Designing a minibinder against a plant phosducin domain-containing protein

The surface that the binder covered on this phosducin domain-containing protein from land plants was built from a loop, neighbouring strands and short stretches of helix. It mixed hydrophobic side chains with polar ones.

Target sequence: MREATRVVRFGSVVPISGSDFVREVSQAPADVWVVVLLYKDGIQECGILLGCLEELARRYPATKFVKIISTDCIPNYPDRNLPTVLVYNNSAVKATYLGLHQFGLRKCTPEAVALALCQSDPVLT

Starting binder, a 73-residue minibinder: MEKEFLSYAKTFRRLGAKEEKAKEIAVKILLADEMAKRGGKTKEVPPRIREIARKYLPEFDPELDEDAVMFSQ

This is the structural model for those sequences.
């Protein structure tokens, strides 16, 4: 009974607001990896990456996935940098990925995204 | 360009990044935006961004930093 609560913590990409960022991301428990998607509706590459992240969120429910409209997070954030992914752990930014190309030269797939995210750190556990 | 850098660095400090990391991320944001404007046709760090990095990150070389290796993409 108690075993399910530790490993099935999340499971989807949760939308948050700018006022939620510090609580949901920066102040997440120290053992939780947080993947943050900065996006805007209407940018096709953001939709492509979001689809990959939704699959990874289902596959790796111990990792916290959130999405936030880019300018709600960072005033005047350039649309040319979207989609942007920030990786947080232990109240620190561990990685930044600016643009879809950082997840694959040819095709953005959940596998390509997972490889990029885990390149230096155990983000998907 | 410098005004945007300072604003991004300030924002990332508020979002939980330490001073040096916040400045590194701010440079990365400026660089990525500039490279996207150019359609990826040049791989060189623009001089104005290099000057900002030199001024605010004297112990950091954006072309040699592990986290910033993409600046030279």

Helix 1 of the binder lay against target residues F21, I74, P78 and L86. Helix 2 covered the target's Y77, P78, R80, N81, V93, T96 and L98, and helix 4 reached its Q102. All structures and effects on binding described here came from computation, not experiment.

In the first candidate, K28L, predicted recognition of the target was far poorer than in the starting design. K28, on binder helix 2, had hydrogen-bonded to both the side chain and the backbone of target T96. Leucine has no side-chain donor and only grazed T96 and L98, so the position may need a polar tip.

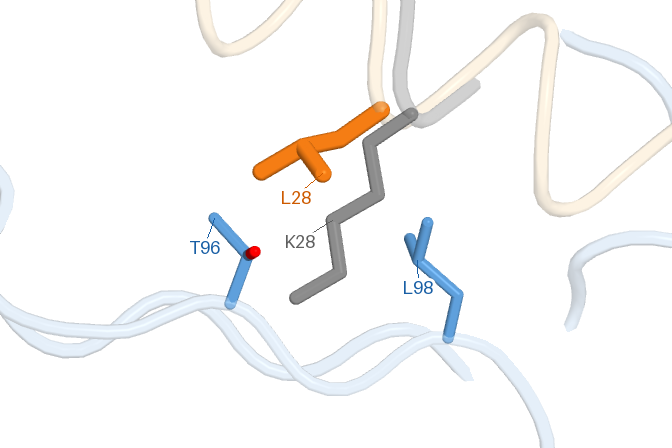
K28L beside target T96 and L98, with the old side chain in gray, the new one in orange and target residues in blue. Only one of the repeated predictions is pictured each time, with dashes for its possible hydrogen bonds; the description keeps to bonds found in a majority of the models.

With F12R in helix 1, computed binding went down sharply. The binder's F12 had rested on target I74 and L86, whereas the arginine candidate could not be placed on the target with confidence. Burying a charge among hydrophobic side chains is costly, which probably accounted for the loss.

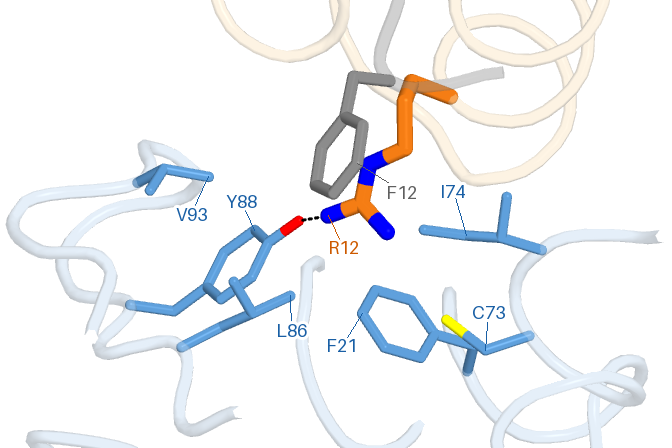
F12R with target F21, C73, I74, L86, Y88 and V93.

Swapping in K28H gave a much weaker binder in the prediction. No reliable bound arrangement emerged to compare with lysine's hydrogen bonds to target T96. Histidine is polar, but shorter, stiffer and mostly uncharged. Taken with leucine, this suggested that lysine's reach or charge mattered, beyond polarity alone.

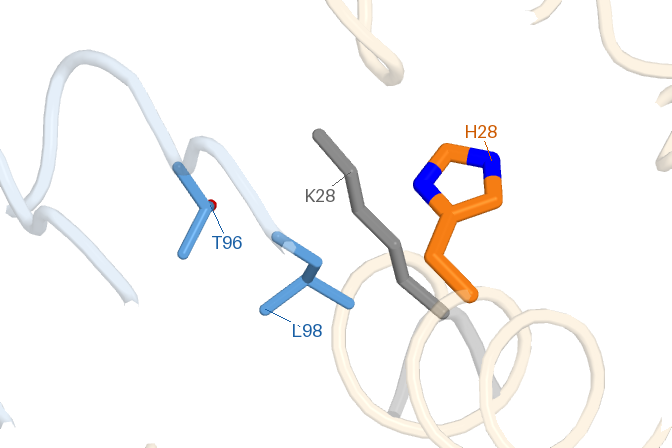
K28H with target T96 and L98.

The replacement A36I, on helix 2, was judged about neutral for modelled binding. Alanine had lain against target R80, and isoleucine did the same. The extra bulk apparently fitted without finding a new partner, and the starting design remained the best so far.

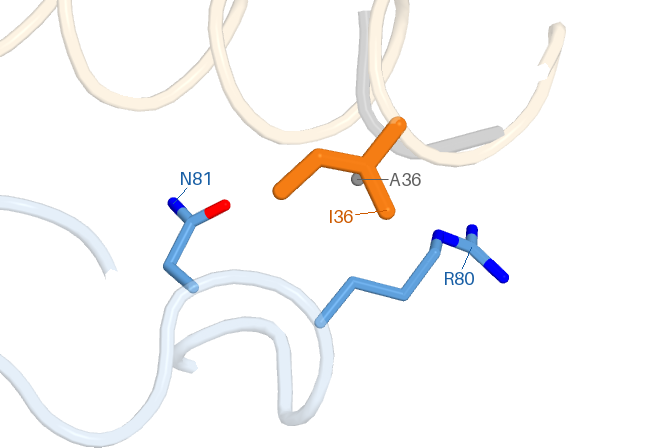
A36I with target R80 and N81.

According to the prediction, Y8F made the binder better at holding the target. Y8, on helix 1, had touched target I74 and P78 and hydrogen-bonded to the backbone of N76. Phenylalanine gave up that bond but lay against I74, N76, Y77 and P78. A hydroxyl must shed water to enter an interface, and here broader packing by a plain ring seems to have been worth more. This candidate became the best design so far, and F8 was carried forward.

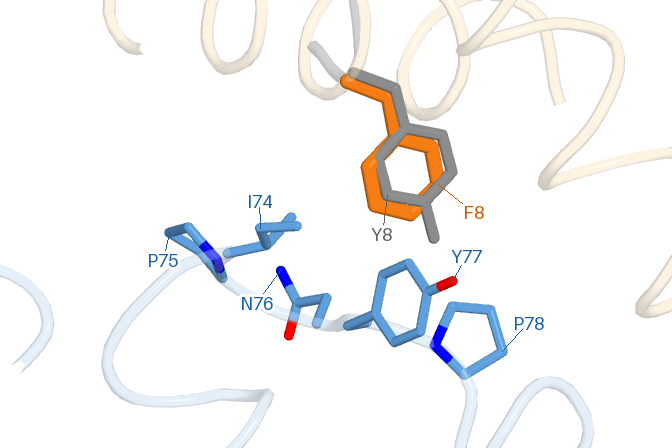
Y8F with the target loop from I74 to P78.

In the L57V candidate, predicted recognition was about equal to that of the best design so far. Neither side chain at this binder loop position made lasting contact with the target. Elsewhere, binder F71 settled against target H101, while K28 lost its hydrogen bond to T96. Either these shifts offset each other, or that bond was only part of what lysine offered.

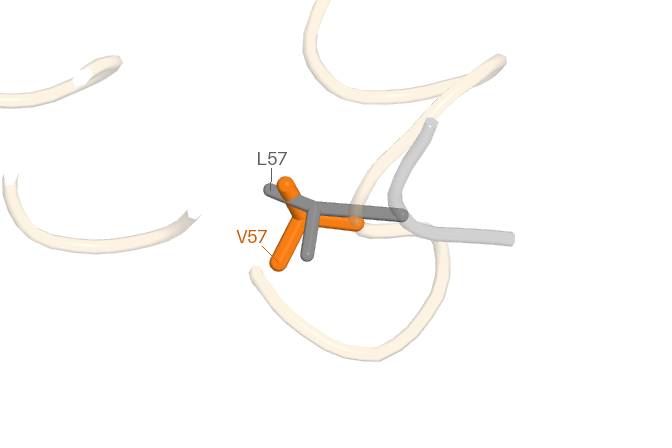
L57V, with no target residue close enough to be drawn.

When L15V was made in helix 1, computed binding fell steeply. Like leucine, valine lay against target F21, and its backbone still hydrogen-bonded to target S26 and Y88. Binder F71 even gained contact with target H101, so the contacts did not explain the fall. Valine is shorter and less suited to a helix, and it may have filled the space less well or disturbed the local backbone.

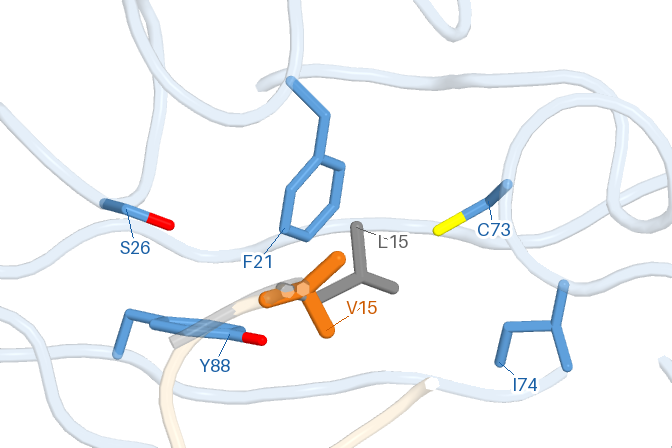
L15V with target F21, S26, C73, I74 and Y88.

Swapping in F71L, on helix 4, left predicted binding much like that of the best design so far. Phenylalanine had had no stable partner on the target. Leucine touched target Q102, and its backbone hydrogen-bonded to H101 and Q102. New contacts need not be a net gain, perhaps because hydrogen bonds at an exposed edge merely replace those to water.

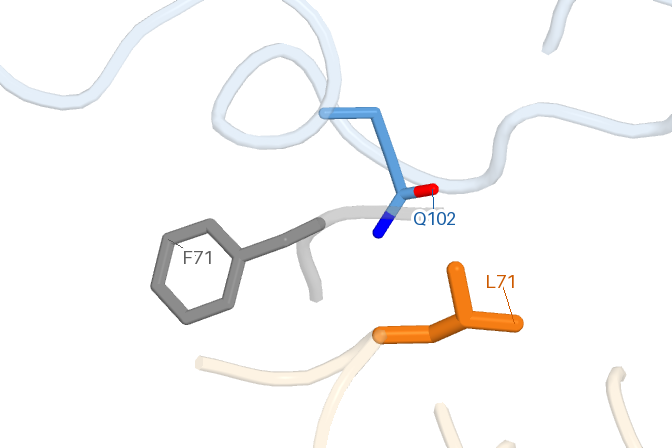
F71L near target Q102, with the old binder laid onto the new pose.

The replacement F12R, now made alongside F8, was strongly destabilizing for modelled binding. Phenylalanine's packing against target I74 and L86 again gave way to a complex that could not be modelled reliably. The improvement at binder position 8 evidently could not make up for a charge in this hydrophobic patch.

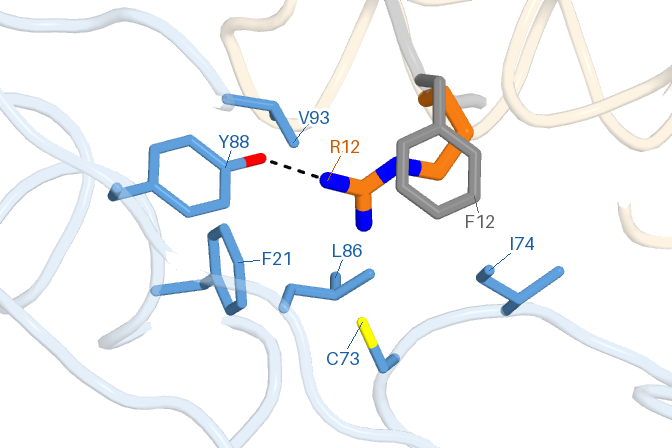
F12R in the F8 binder, with target F21, C73, I74, L86, Y88 and V93.

By the prediction, M70Q made the binder no better or worse at holding the target. In the best design so far, this helix 4 methionine only brushed target H101 and Q102, and glutamine made no persistent contact. There was probably little to lose, and the new amide found no partner.

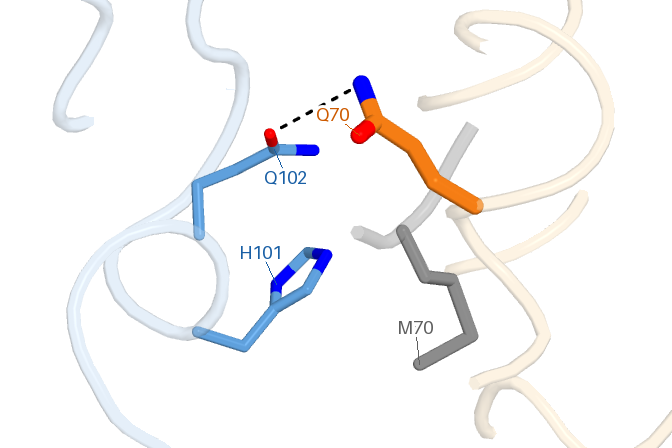
M70Q with target H101 and Q102.

In the F12L candidate, predicted recognition roughly matched that of the best design so far. Where phenylalanine had packed against target I74 and L86, leucine made only light contact with I74. Set beside arginine, this suggested that hydrophobic character mattered more at binder position 12 than the ring itself. With no gain, F12 stayed.

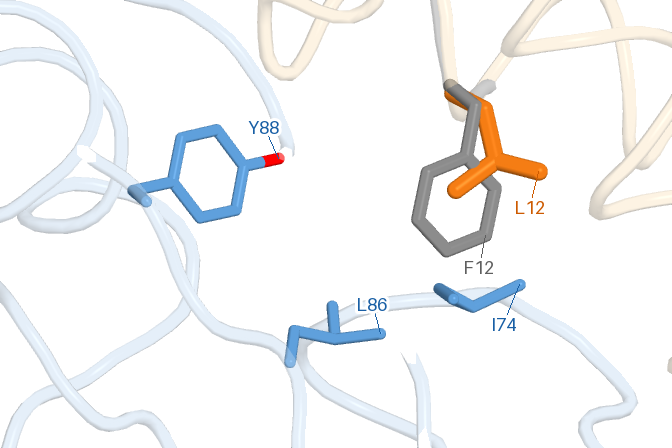
F12L with target I74, L86 and Y88.

With F12Q, computed binding went down. Glutamine only skimmed target I74 and Y88 in place of phenylalanine's packing on I74 and L86. Elsewhere, binder K21 came against target V93, and K28 lost its hydrogen bond to T96. Glutamine is close to leucine in size, so polarity was the likely problem. The series fitted that reading: a hydrophobic replacement was tolerated, a neutral polar one was costly, and a charged one was far more so.

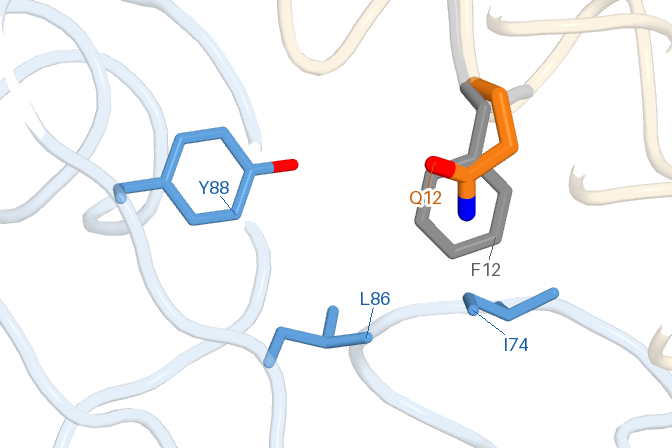
F12Q with target I74, L86 and Y88.

Swapping in A36G left predicted binding essentially where it was. Glycine kept only a faint version of alanine's contact with target R80, while the backbone of binder D33 gained a hydrogen bond to that arginine. Since glycine, alanine and isoleucine fared alike, side-chain size at position 36 seemed to matter little.

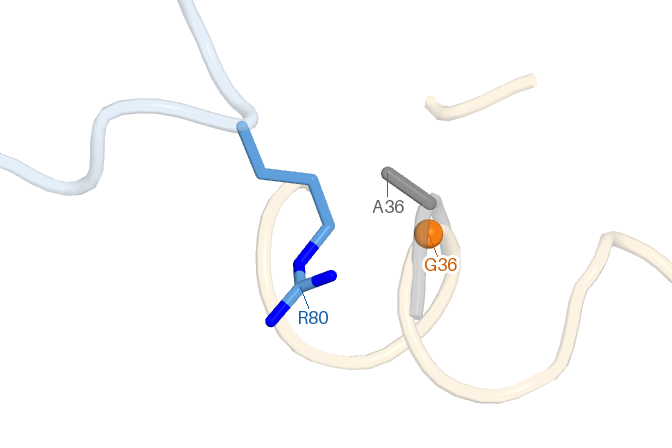
A36G with target R80.

The replacement M70Y came out about neutral for modelled binding. Methionine's slight contact with target H101 and Q102 disappeared, and the tyrosine ring found no regular resting place on the target. As with glutamine, the result implied that this binder side chain contributed little.

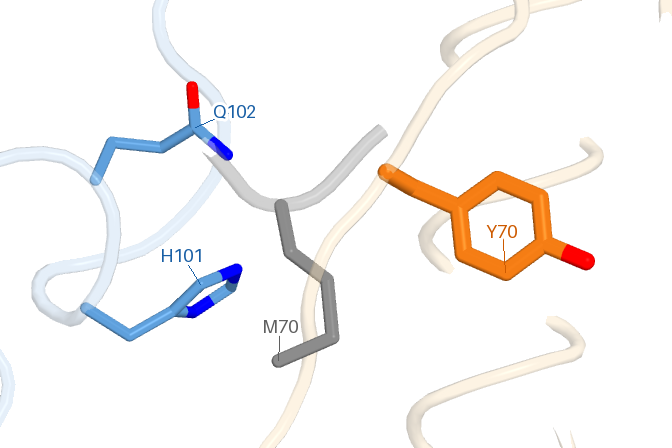
M70Y with target H101 and Q102.

According to the prediction, F71Y left the binder's hold on the target about the same. Phenylalanine had made no sustained contact, and tyrosine just reached target H101. A hydroxyl that had seemed a burden at binder position 8 made little difference here, presumably because it could stay in water.

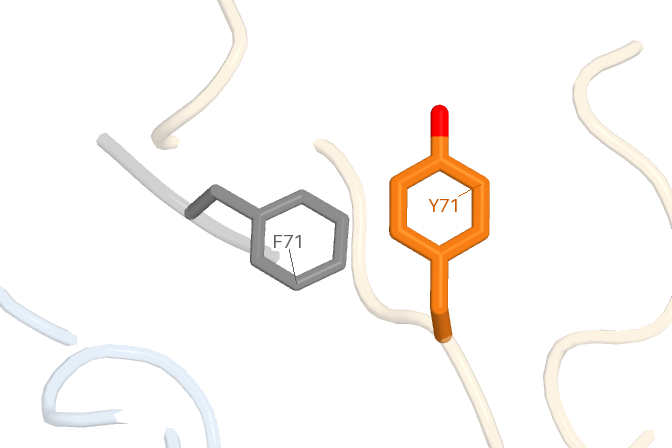
F71Y, with the old binder laid onto the new pose and no target residue near enough to be drawn.

In the D67L candidate, predicted recognition was improved over the best design so far. Neither aspartate nor leucine at this helix 4 position made lasting contact with the target. Nearby, however, the backbone of binder M70 gained a hydrogen bond to target H101, and binder F71 packed against target L98. Leucine favors helices more than aspartate does, so it may have steadied helix 4 and seated these neighbours, although removing a charge could also have helped. The replacement was kept.

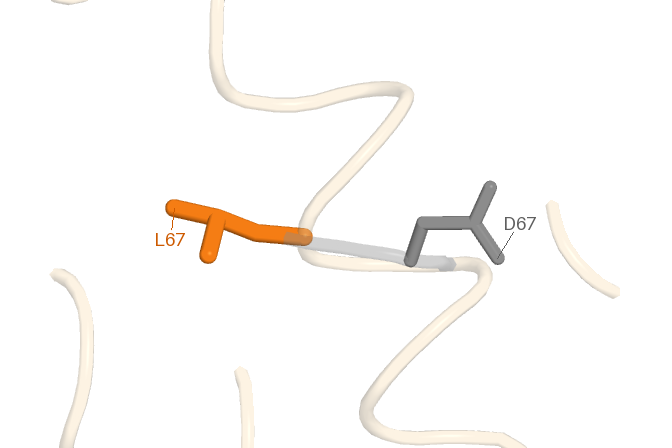
D67L, with the old binder laid onto the new pose and no target residue within drawing range.

The best design overall was therefore Y8F/D67L. It was predicted to bind far better than the starting design, and its interface was modelled with confidence.

Final binder: MEKEFLSFAKTFRRLGAKEEKAKEIAVKILLADEMAKRGGKTKEVPPRIREIARKYLPEFDPELDELAVMFSQ

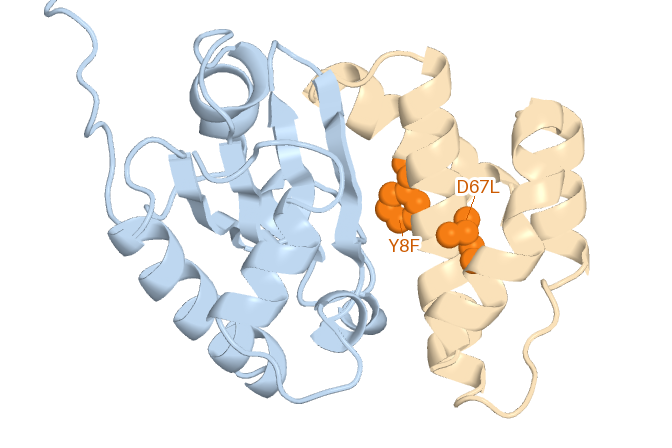
The final complex, with the target in pale blue, the binder in pale orange and the side chains of Y8F/D67L as orange spheres.

For this target, the predictions favored a hydrophobic face on binder helix 1. Position 8 did better with phenylalanine than tyrosine against the target's I74 to P78 loop. Position 12, by target I74 and L86, needed a nonpolar side chain, with phenylalanine and leucine both serving. Position 15, against target F21, strongly preferred leucine to valine.

On helix 2, the predictions favored lysine at position 28, facing target T96. Binder I25, I29 and A32 supplied packing, and D33 formed a salt bridge with target R80, but these were never varied. The same was true of binder T11, against target I74, and K37, whose positive charge sat close to that of R80. Binder positions 36, 57, 70 and 71 tolerated every replacement tried, while leucine was favored over aspartate at 67, apparently through its effect on neighbours. The choices to avoid, by these predictions, were polar or charged side chains at 12, valine at 15, and leucine or histidine at 28.